# Editing a nanobody against a histidine triad protein

This site on a histidine triad (HIT) family protein from Agitococcus posed a problem of mixed chemistry. Across its helices, loops and a piece of strand, hydrophobic side chains lay among lysines, an arginine, an aspartate and exposed backbone. A binder had to cover the nonpolar surface while leaving the polar groups either paired or in water.

Target sequence: MPTIFEKIIAGQAPCHKIAETNLALAFLDIRPLSKGHTLVIPKRHSLDLLAIEQHDLFAVMDLAQQVAKRQMTVLAADGITVWQHNRKAGGQDVFHFHTHVIPRWNGKKLNRPAPLATQQELAALAQLLQF

Starting nanobody: EVQLVESGGGLVQAGGSLRLSCAASGRTSSINAVGWFRQAPGKERTFVARILLAIEDTYYADSVKGRFTISRDNAKNTVYLQMNSLKPEDTAIYYCAARSLERVLSTYQYWGQGTQVTVSS

Predicted starting complex, target first:
Amino acid sequence: MPTIFEKIIAGQAPCHKIAETNLALAFLDIRPLSKGHTLVIPKRHSLDLLAIEQHDLFAVMDLAQQVAKRQMTVLAADGITVWQHNRKAGGQDVFHFHTHVIPRWNGKKLNRPAPLATQQELAALAQLLQF
Amino acid sequence: EVQLVESGGGLVQAGGSLRLSCAASGRTSSINAVGWFRQAPGKERTFVARILLAIEDTYYADSVKGRFTISRDNAKNTVYLQMNSLKPEDTAIYYCAARSLERVLSTYQYWGQGTQVTVSS
């Protein structure tokens, strides 16, 4: 079953890309918990951590590490939260493996609820963060 | 290397205002955030305010929120701290500090010498 992430990978839905490798794609979350909140996904569909093949998992986590380093340097983040949810009970809301990379700043809470970001905000952040 | 020089400190009566400046020189394109910290006599140095240079996001300690404003002038490589409604408890040495965008660190690597602010009652 195609998810919005399969459509983004196929170029059939827009996204604000941060980076792309052979096996993985990083793009901005449209409902960011913090400025620069990024999703990293495998290009091949895998449901969750239980299903993903090892080489796809390594590629996703390698790209997530690079995204986190860029958030630390470009956005002066004080820290990084990495989340990954599995199945409905684990909080998964899109059934395609995805890792959240969320920059954090001392004293600032996450946006909860996380409102929809404007296209202008996302475009500006992508321009700063892309690599 | 980045060099930071604070200026604008002095003696002011309670309720008054001062504007501190932090002039940066050297490899200024290599910094990603500037913060202000202060150290009162006999106390530890504490956070006051910071600005993230890429997105110009600001954040303030609760004790100064609404009274102090951090801003920058990109053309002059200078960050300002506008301090209004000053109180005697704002008396401290004020330091500016900067973080490097070339390092994956969450700490400030460059520090100025400090400028004295004294608020009399």
């Amino acid at each position: 079953m195609p998810t919005i992430f399969e459509k983004i990978i196929a170029g059939q839905a827009p996204c604000h890309k941060i980076a792309e490798t052979n096996l993985a794609l990083a793009f901005l979350d449209i409902r960011p918990l913090s400025k620069g909140h990024t999703l990293v996904i495998p290009k091949r569909h895998s449901l969750d951590l239980l299903a993903i093949e090892q080489h796809d998992l390594f590629a996703v986590m390698d790209l997530a590490q690079q995204v986190a380093k860029r958030q630390m340097t470009v956005l002066a983040a004080d820290g990084i939260t990495v989340w990954q949810h599995n199945r409905k009970a684990g909080g998964q809301d899109v059934f395609h493996f995805h890792t959240h990379v969320i920059p954090r700043w001392n004293g600032k809470k996450l946006n909860r609820p996380a409102p929809l970001a404007t296209q202008q905000e996302l475009a500006a952040l992508a321009q700063l963060l892309q690599f | 290397e980045v060099q930071l020089v604070e200026s604008g400190g002095g003696l002011v009566q309670a309720g008054g205002s001062l504007r501190l400046s932090c002039a940066a020189s050297g490899r200024t394109s290599s910094i990603n955030a500037v913060g202000w910290f202060r150290q009162a006599p006999g106390k530890e140095r504490t956070f006051v305010a910071r600005i993230l240079l890429a997105i110009e996001d600001t954040y303030y300690a609760d004790s100064v929120k609404g009274r102090f404003t951090i801003s920058r002038d990109n053309a002059k490589n200078t960050v300002y701290l506008q301090m209004n409604s000053l109180k005697p408890e704002d008396t401290a040495i004020y330091y500016c500090a900067a973080r490097s965008l070339e390092r994956v660190l969450s700490t400030y690597q460059y520090w100025g010498q400090g400028t004295q602010v004294t608020v009399s009652s």

All structures and binding outcomes here were computational predictions, and none was measured. Numbering ran sequentially along each chain, not by an antibody scheme.

At the start, the nanobody's CDR2 loop faced target Lys35, Trp105, Gly107 and Lys108. CDR1 and CDR3 met the target's stretch from Lys69 to Asp78. Each variant was made by editing the best nanobody so far, called the working design.

## Leu101→Arg and Glu102→Arg

Together, Leu101→Arg and Glu102→Arg in CDR3 were predicted to be highly beneficial. Leu101 had only grazed target Thr73, whereas the long arginine side chain rested against it. Position 102 made no lasting contact with either residue. One improved contact hardly explained so large a gain, and the edits' contributions could not be separated. Both entered the working design.

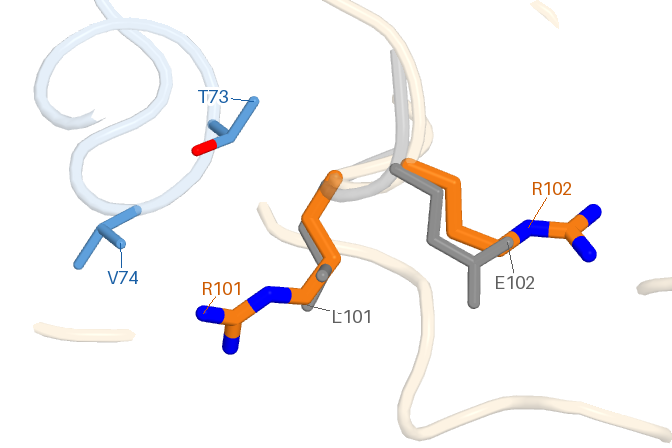
Leu101→Arg and Glu102→Arg near target Thr73 and Val74, with old side chains gray, new ones orange and target residues blue. Each close-up shows one of several predicted models, with close polar atoms joined by dashes; only those that persist from model to model count as bonds in the text.

## Leu52→His and Tyr59→Lys

With Leu52→His and Tyr59→Lys in CDR2, the nanobody was far less likely to bind, by the model. Leu52 had leaned on target Trp105, while Tyr59 lay against target Gly107 and Lys108 and hydrogen-bonded to the glycine's backbone. The variant could not be placed reliably. A polar ring beside tryptophan, or another positive charge beside lysine, might have been responsible. Neither edit was kept.

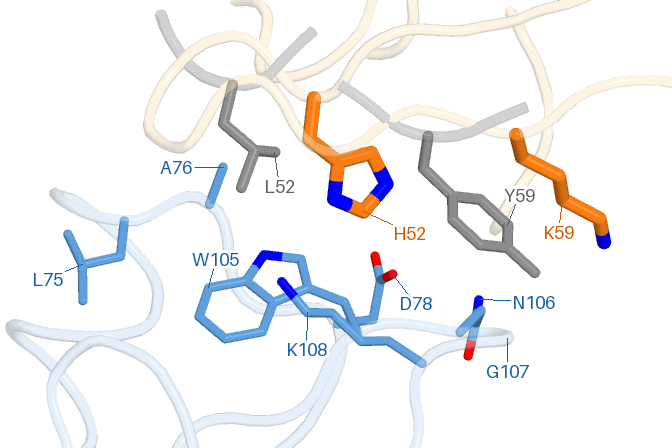
Leu52→His and Tyr59→Lys with target Trp105, Gly107 and Lys108.

## Ile55→Leu and Ser106→Thr

The pairing of Ile55→Leu in CDR2 with Ser106→Thr in CDR3 was predicted to be neutral. Leucine kept isoleucine's contact with target Lys35 and also reached target Leu75 and Trp105. Threonine, like serine, sat against target Asp78. However, binder Asp57 lost its salt bridge to target Lys35, and binder Tyr59 its backbone hydrogen bond. Gains and losses may have cancelled, and the working design stayed unchanged.

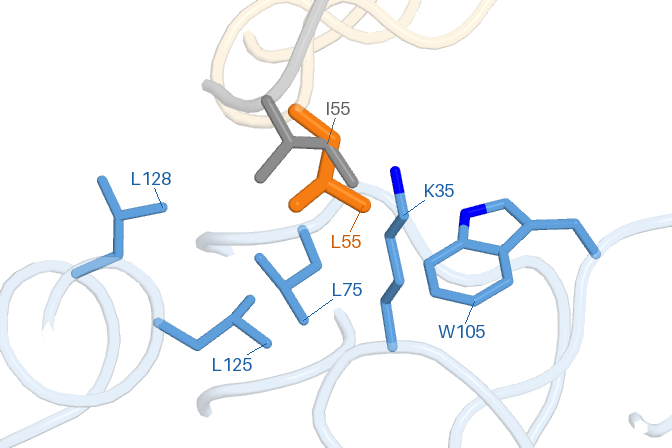
Ile55→Leu among target Lys35, Leu75 and Trp105.

## Arg50→Leu and Leu52→Glu

The CDR2 edits Arg50→Leu and Leu52→Glu were predicted to be severely damaging and were dropped. Arg50 had sat near the like charge of target Lys108, and Leu52 against target Trp105. No dependable complex emerged. Any relief of repulsion was perhaps outweighed by the cost of pulling a carboxylate out of water into a hydrophobic contact.

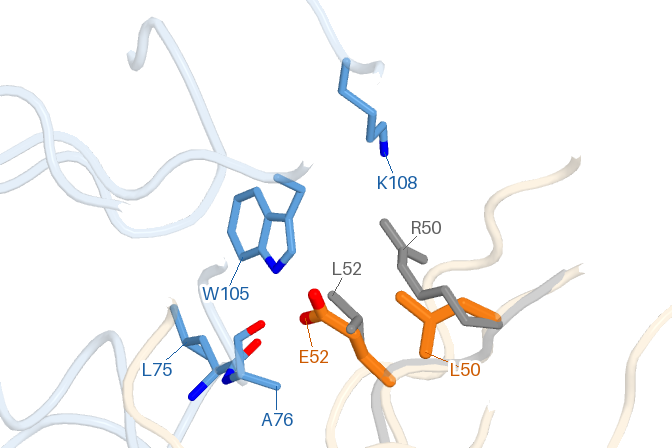
Arg50→Leu and Leu52→Glu overlaid on the earlier pose, near target Trp105 and Lys108.

## Asp57→Leu and Arg103→Lys

The variant carrying Asp57→Leu in CDR2 and Arg103→Lys in CDR3 underperformed badly in silico. Asp57 had formed salt bridges with target Lys35 and Lys108, while Arg103 only brushed target Thr73. The new binding geometry was uncertain, but removing the lysines' acidic partner seemed a likelier cause than exchanging two basic residues. The pair was discarded.

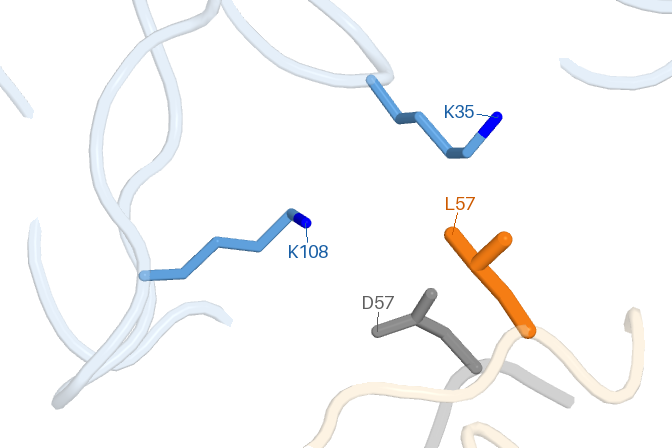
Asp57→Leu beside target Lys35 and Lys108.

## Arg101→Leu and Val104→Gly

Much weaker binding was predicted for Arg101→Leu with Val104→Gly in CDR3, and neither was retained. Leucine still met target Thr73, but glycine scarcely reached target Met72, where valine had covered both that residue and target Lys69. Binder Arg99 lost its hydrogen bond to the target's Ala77 backbone, although binder Ala54 gained contact with target Val74. Glycine plausibly cost packing and loosened the loop, but losing Arg101 may also have mattered.

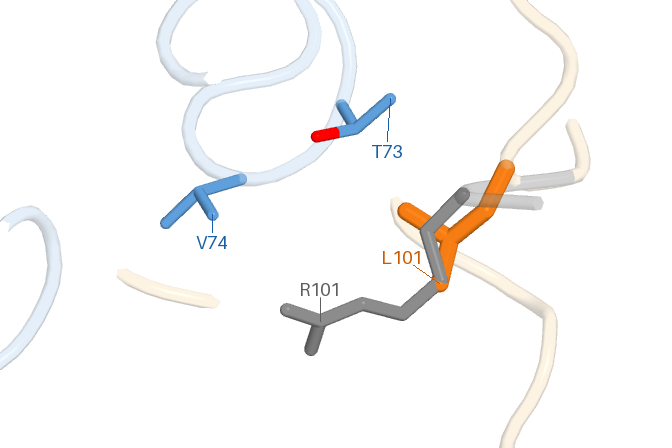
Arg101→Leu next to target Thr73 and Val74.

## Arg50→Leu and Ser106→Phe

Combining Arg50→Leu in CDR2 with Ser106→Phe in CDR3 was predicted to be strongly deleterious. Position 50 exchanged its proximity to target Lys108 for contact with target Trp105. Position 106 left target Asp78 for target Lys69, Met72 and Thr73.

Further packing appeared elsewhere, but binder Asp57 lost its salt bridge to target Lys108, and binder Asn32 and Tyr59 lost backbone hydrogen bonds to target Met72 and Gly107, respectively. The added hydrophobic contact apparently did not repay those polar losses. The working design stood.

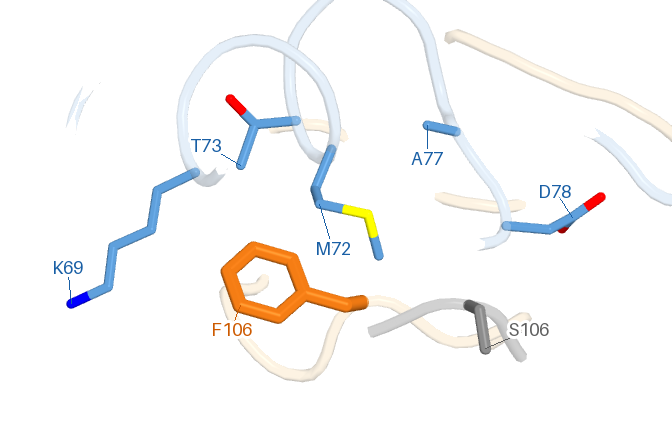
Ser106→Phe with target Lys69, Met72, Thr73 and Asp78.

## Ile55→Leu and Val104→Thr

With Ile55→Leu in CDR2 and Val104→Thr in CDR3, the nanobody was predicted to bind more tightly. Leucine, which branches farther from the backbone than isoleucine, again added target Leu75 and Trp105 to its contact with target Lys35. Binder Asp57 again lost its bridge to that lysine. Threonine, similar to valine in shape, stayed against target Lys69 and Met72. Broader hydrophobic contact at 55 or a hydroxyl at 104 could have helped, and both edits were carried forward.

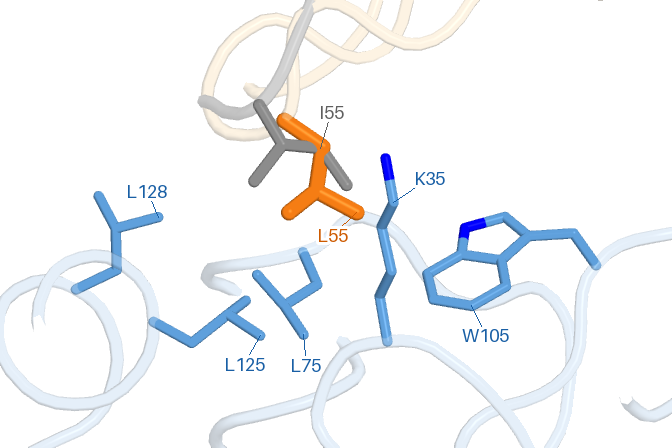
Ile55→Leu facing target Lys35, Leu75, Trp105 and Leu128.

## Ser30→Ile and Ser106→Thr

Ser30→Ile in CDR1 and Ser106→Thr in CDR3 made binding less likely, by the model. Position 30 had no stable contact before or after, and position 106 remained against target Asp78. Binder Arg99 lost a hydrogen bond to the backbone of target Met72. Threonine's extra methyl may have nudged CDR3, though the edited residues' own contacts offered no explanation. Both edits were set aside.

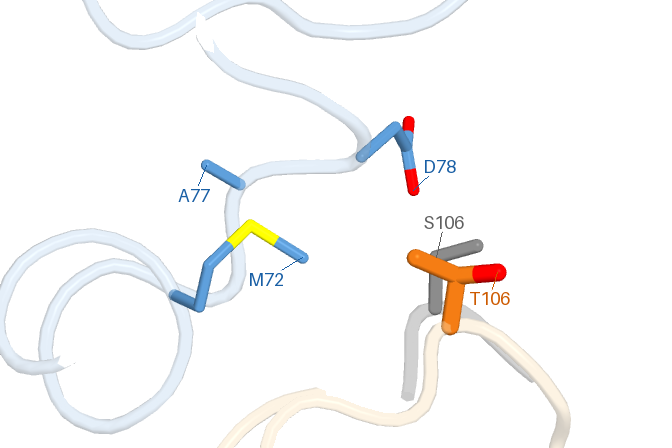
Ser106→Thr near target Met72, Ala77 and Asp78.

## Leu55→Tyr and Leu105→Tyr

Leu55→Tyr in CDR2 together with Leu105→Tyr in CDR3 was predicted to be very damaging. Binder Leu55 had nestled against target Lys35, Leu75 and Trp105, while binder Leu105 skimmed target Met72. The model found no convincing arrangement for the variant. Tyrosine might have been too bulky at either position, and both leucines remained.

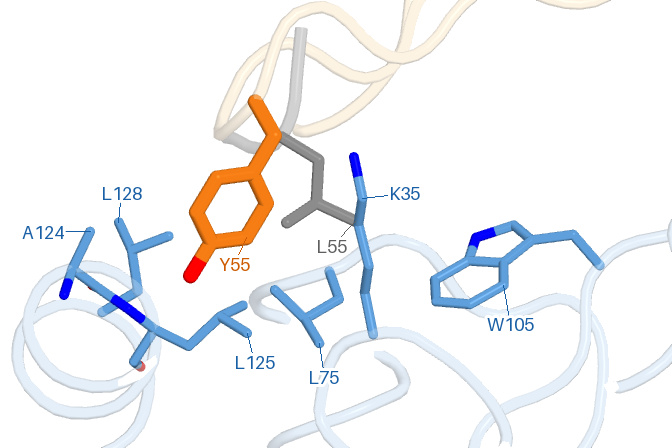
Leu55→Tyr superimposed on the earlier pose, with target Lys35, Leu75 and Trp105.

## Leu55→Ile and Ser106→Thr

The variant with Leu55→Ile in CDR2 and Ser106→Thr in CDR3 underperformed in silico and was not adopted. Isoleucine kept target Lys35 but gave up target Leu75 and Trp105, while threonine stayed on target Asp78. Binder Asp57 regained its bridge to target Lys35, and binder Arg99 again lost its bond to the target's Met72 backbone. The Thr106 variants together fitted a benefit from Leu55 and a cost from Thr106, although neither edit was made alone.

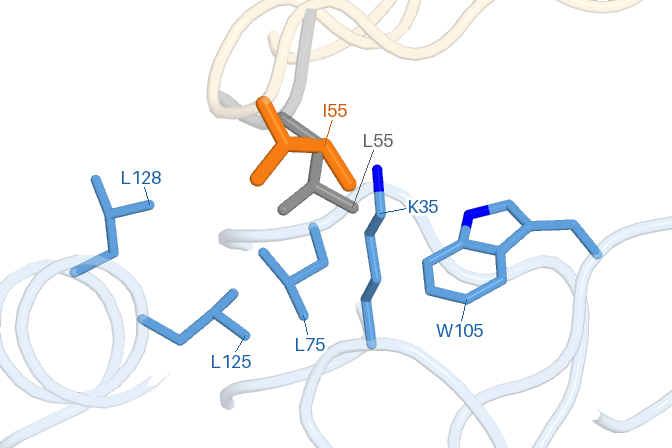
Leu55→Ile alongside target Lys35, Leu75 and Trp105.

## Tyr59→Phe and Arg103→Thr

Tyr59→Phe in CDR2 and Arg103→Thr in CDR3 were jointly predicted to be advantageous. Phenylalanine lay against target Gly107 and Lys108 as tyrosine had. Tyr59 no longer showed its initial hydrogen bond in the working design, so its hydroxyl was probably dispensable. Threonine, like arginine, made only glancing contact with target Thr73. These unchanged contacts left the gain unexplained. Both edits joined the working design.

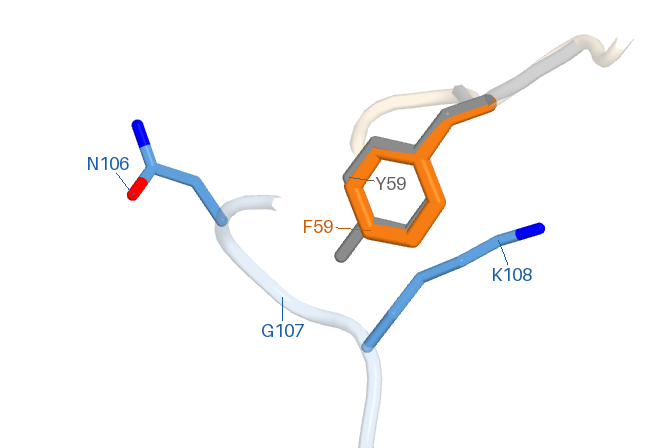
Tyr59→Phe by target Asn106, Gly107 and Lys108.

## Asn32→Ser and Leu55→Ala

After Asn32→Ser in CDR1 and Leu55→Ala in CDR2, the nanobody was predicted to bind far more weakly. Asn32 had hydrogen-bonded to the backbone of target Met72 and Thr73 and rested on target Ala76. Serine made neither bond, and alanine only grazed target Lys35, Leu75 and Leu128, losing target Trp105. Binder Asp57 recovered its bridge to target Lys35, but both new side chains seemed too short to do their predecessors' work. Neither was kept.

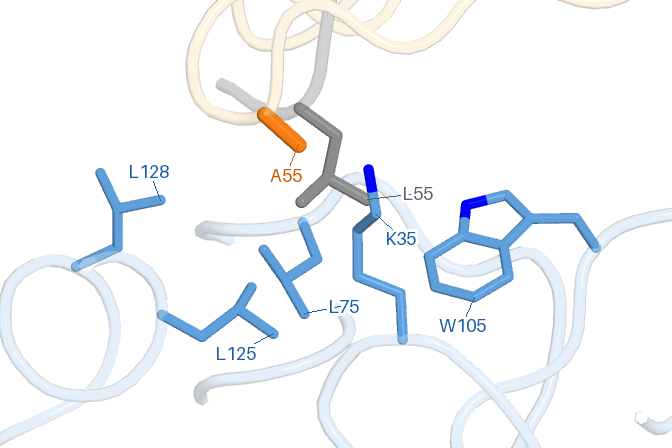
Leu55→Ala amid target Lys35, Leu75, Trp105 and Leu128.

## Leu55→Tyr and Arg99→Trp

By the model, Leu55→Tyr in CDR2 with Arg99→Trp in CDR3 made binding much less likely. Arg99 had hydrogen-bonded to the backbone of target Ala76 and Ala77 and formed a salt bridge with target Asp78, a combination that uncharged tryptophan could not supply. No trustworthy complex was obtained. Because the other Tyr55 variant behaved likewise, the loss could not be pinned on position 99. The pair was dropped.

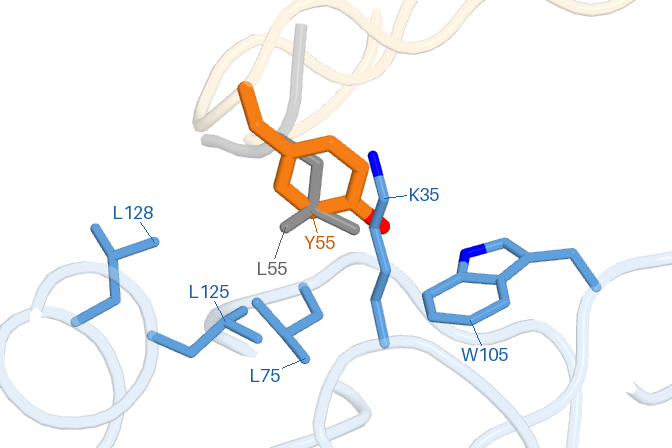
Leu55→Tyr laid onto the earlier pose, beside target Lys35, Leu75 and Trp105.

## Arg50→Tyr and Leu52→Phe

A strongly deleterious effect was predicted for Arg50→Tyr and Leu52→Phe in CDR2. The edits removed the positive charge near target Lys108 and enlarged the side chain that had met target Trp105. Two neighboring rings may have crowded this surface, but the variant's placement was too uncertain to tell. The working design was retained.

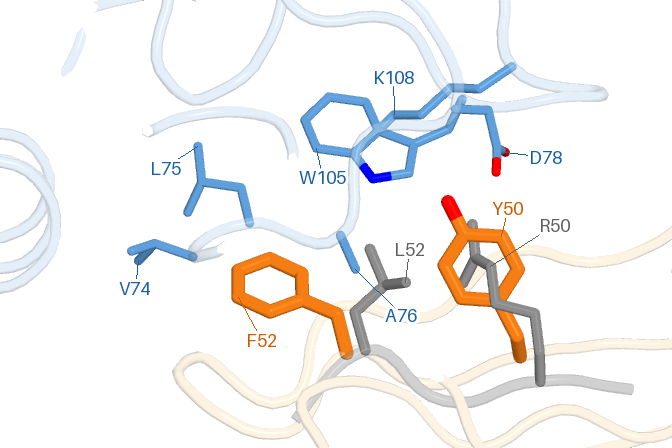
Arg50→Tyr and Leu52→Phe near target Ala76, Trp105 and Lys108.

## Leu52→Tyr and Arg101→Ile

Leu52→Tyr in CDR2 paired with Arg101→Ile in CDR3 underperformed by a wide margin in silico. Tyrosine kept target Trp105 and added target Ala76. Isoleucine kept target Thr73, added target Val74 and removed a like charge near target Arg70. Binder Arg50 also no longer lay close to target Lys108.

Against these apparent gains, binder Asn32 lost its hydrogen bond to the backbone of target Met72. The larger ring may have shifted the fit, though the contacts explained the size of the loss poorly. Neither edit was carried forward.

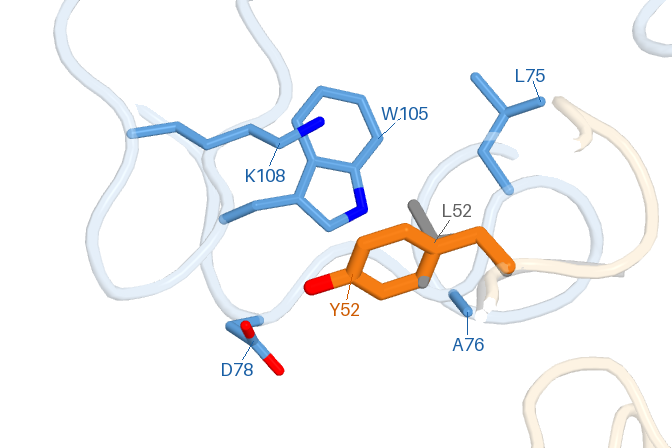
Leu52→Tyr with target Leu75, Ala76 and Trp105.

## The final design and the target's preferences

The best design carried Ile55→Leu, Tyr59→Phe, Leu101→Arg, Glu102→Arg, Arg103→Thr and Val104→Thr. It far outperformed the starting nanobody in silico, and its interface was modelled with confidence.

Final nanobody: EVQLVESGGGLVQAGGSLRLSCAASGRTSSINAVGWFRQAPGKERTFVARILLALEDTFYADSVKGRFTISRDNAKNTVYLQMNSLKPEDTAIYYCAARSRRTTLSTYQYWGQGTQVTVSS

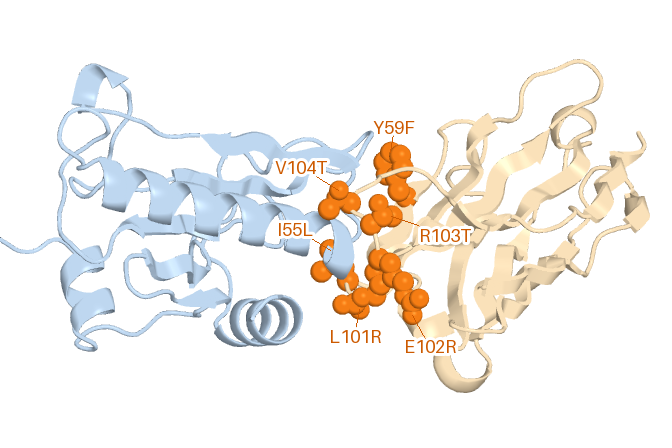
The whole final complex, with the target pale blue, the binder pale orange and side chains that differ from the start as orange spheres.

The predictions favored polar side chains able to reach the target's backbone and charges. Binder Asn32 supplied an amide for the backbone of target Met72 and Thr73. Binder Arg99 linked the backbone of target Ala76 and Ala77 with target Asp78, and binder Asp57 offered an acid to target Lys108.

Around these, the model preferred medium-sized aliphatic residues, with binder Leu52 on target Trp105 and binder Leu55 spanning target Lys35, Leu75 and Trp105. It also favored an aromatic ring at binder position 59 over target Gly107 and Lys108, threonine at 104 against target Lys69 and Met72, and a small serine at 106 beside target Asp78. The binder's Arg101 and Arg102 were favored as a pair, for unclear reasons.

Since all edits came in pairs, these single-position preferences remained inferences. The predictions argued against polar or aromatic residues at binder position 52, tyrosine or alanine at 55, glycine at 104, enlarging 106, and replacing Asn32, Asp57 or Arg99. Every variant that replaced binder Arg50 or Arg101 also fared much worse in silico, despite the site's positive charges. Extra packing was not favored when it came at the expense of hydrogen bonds to the target's backbone.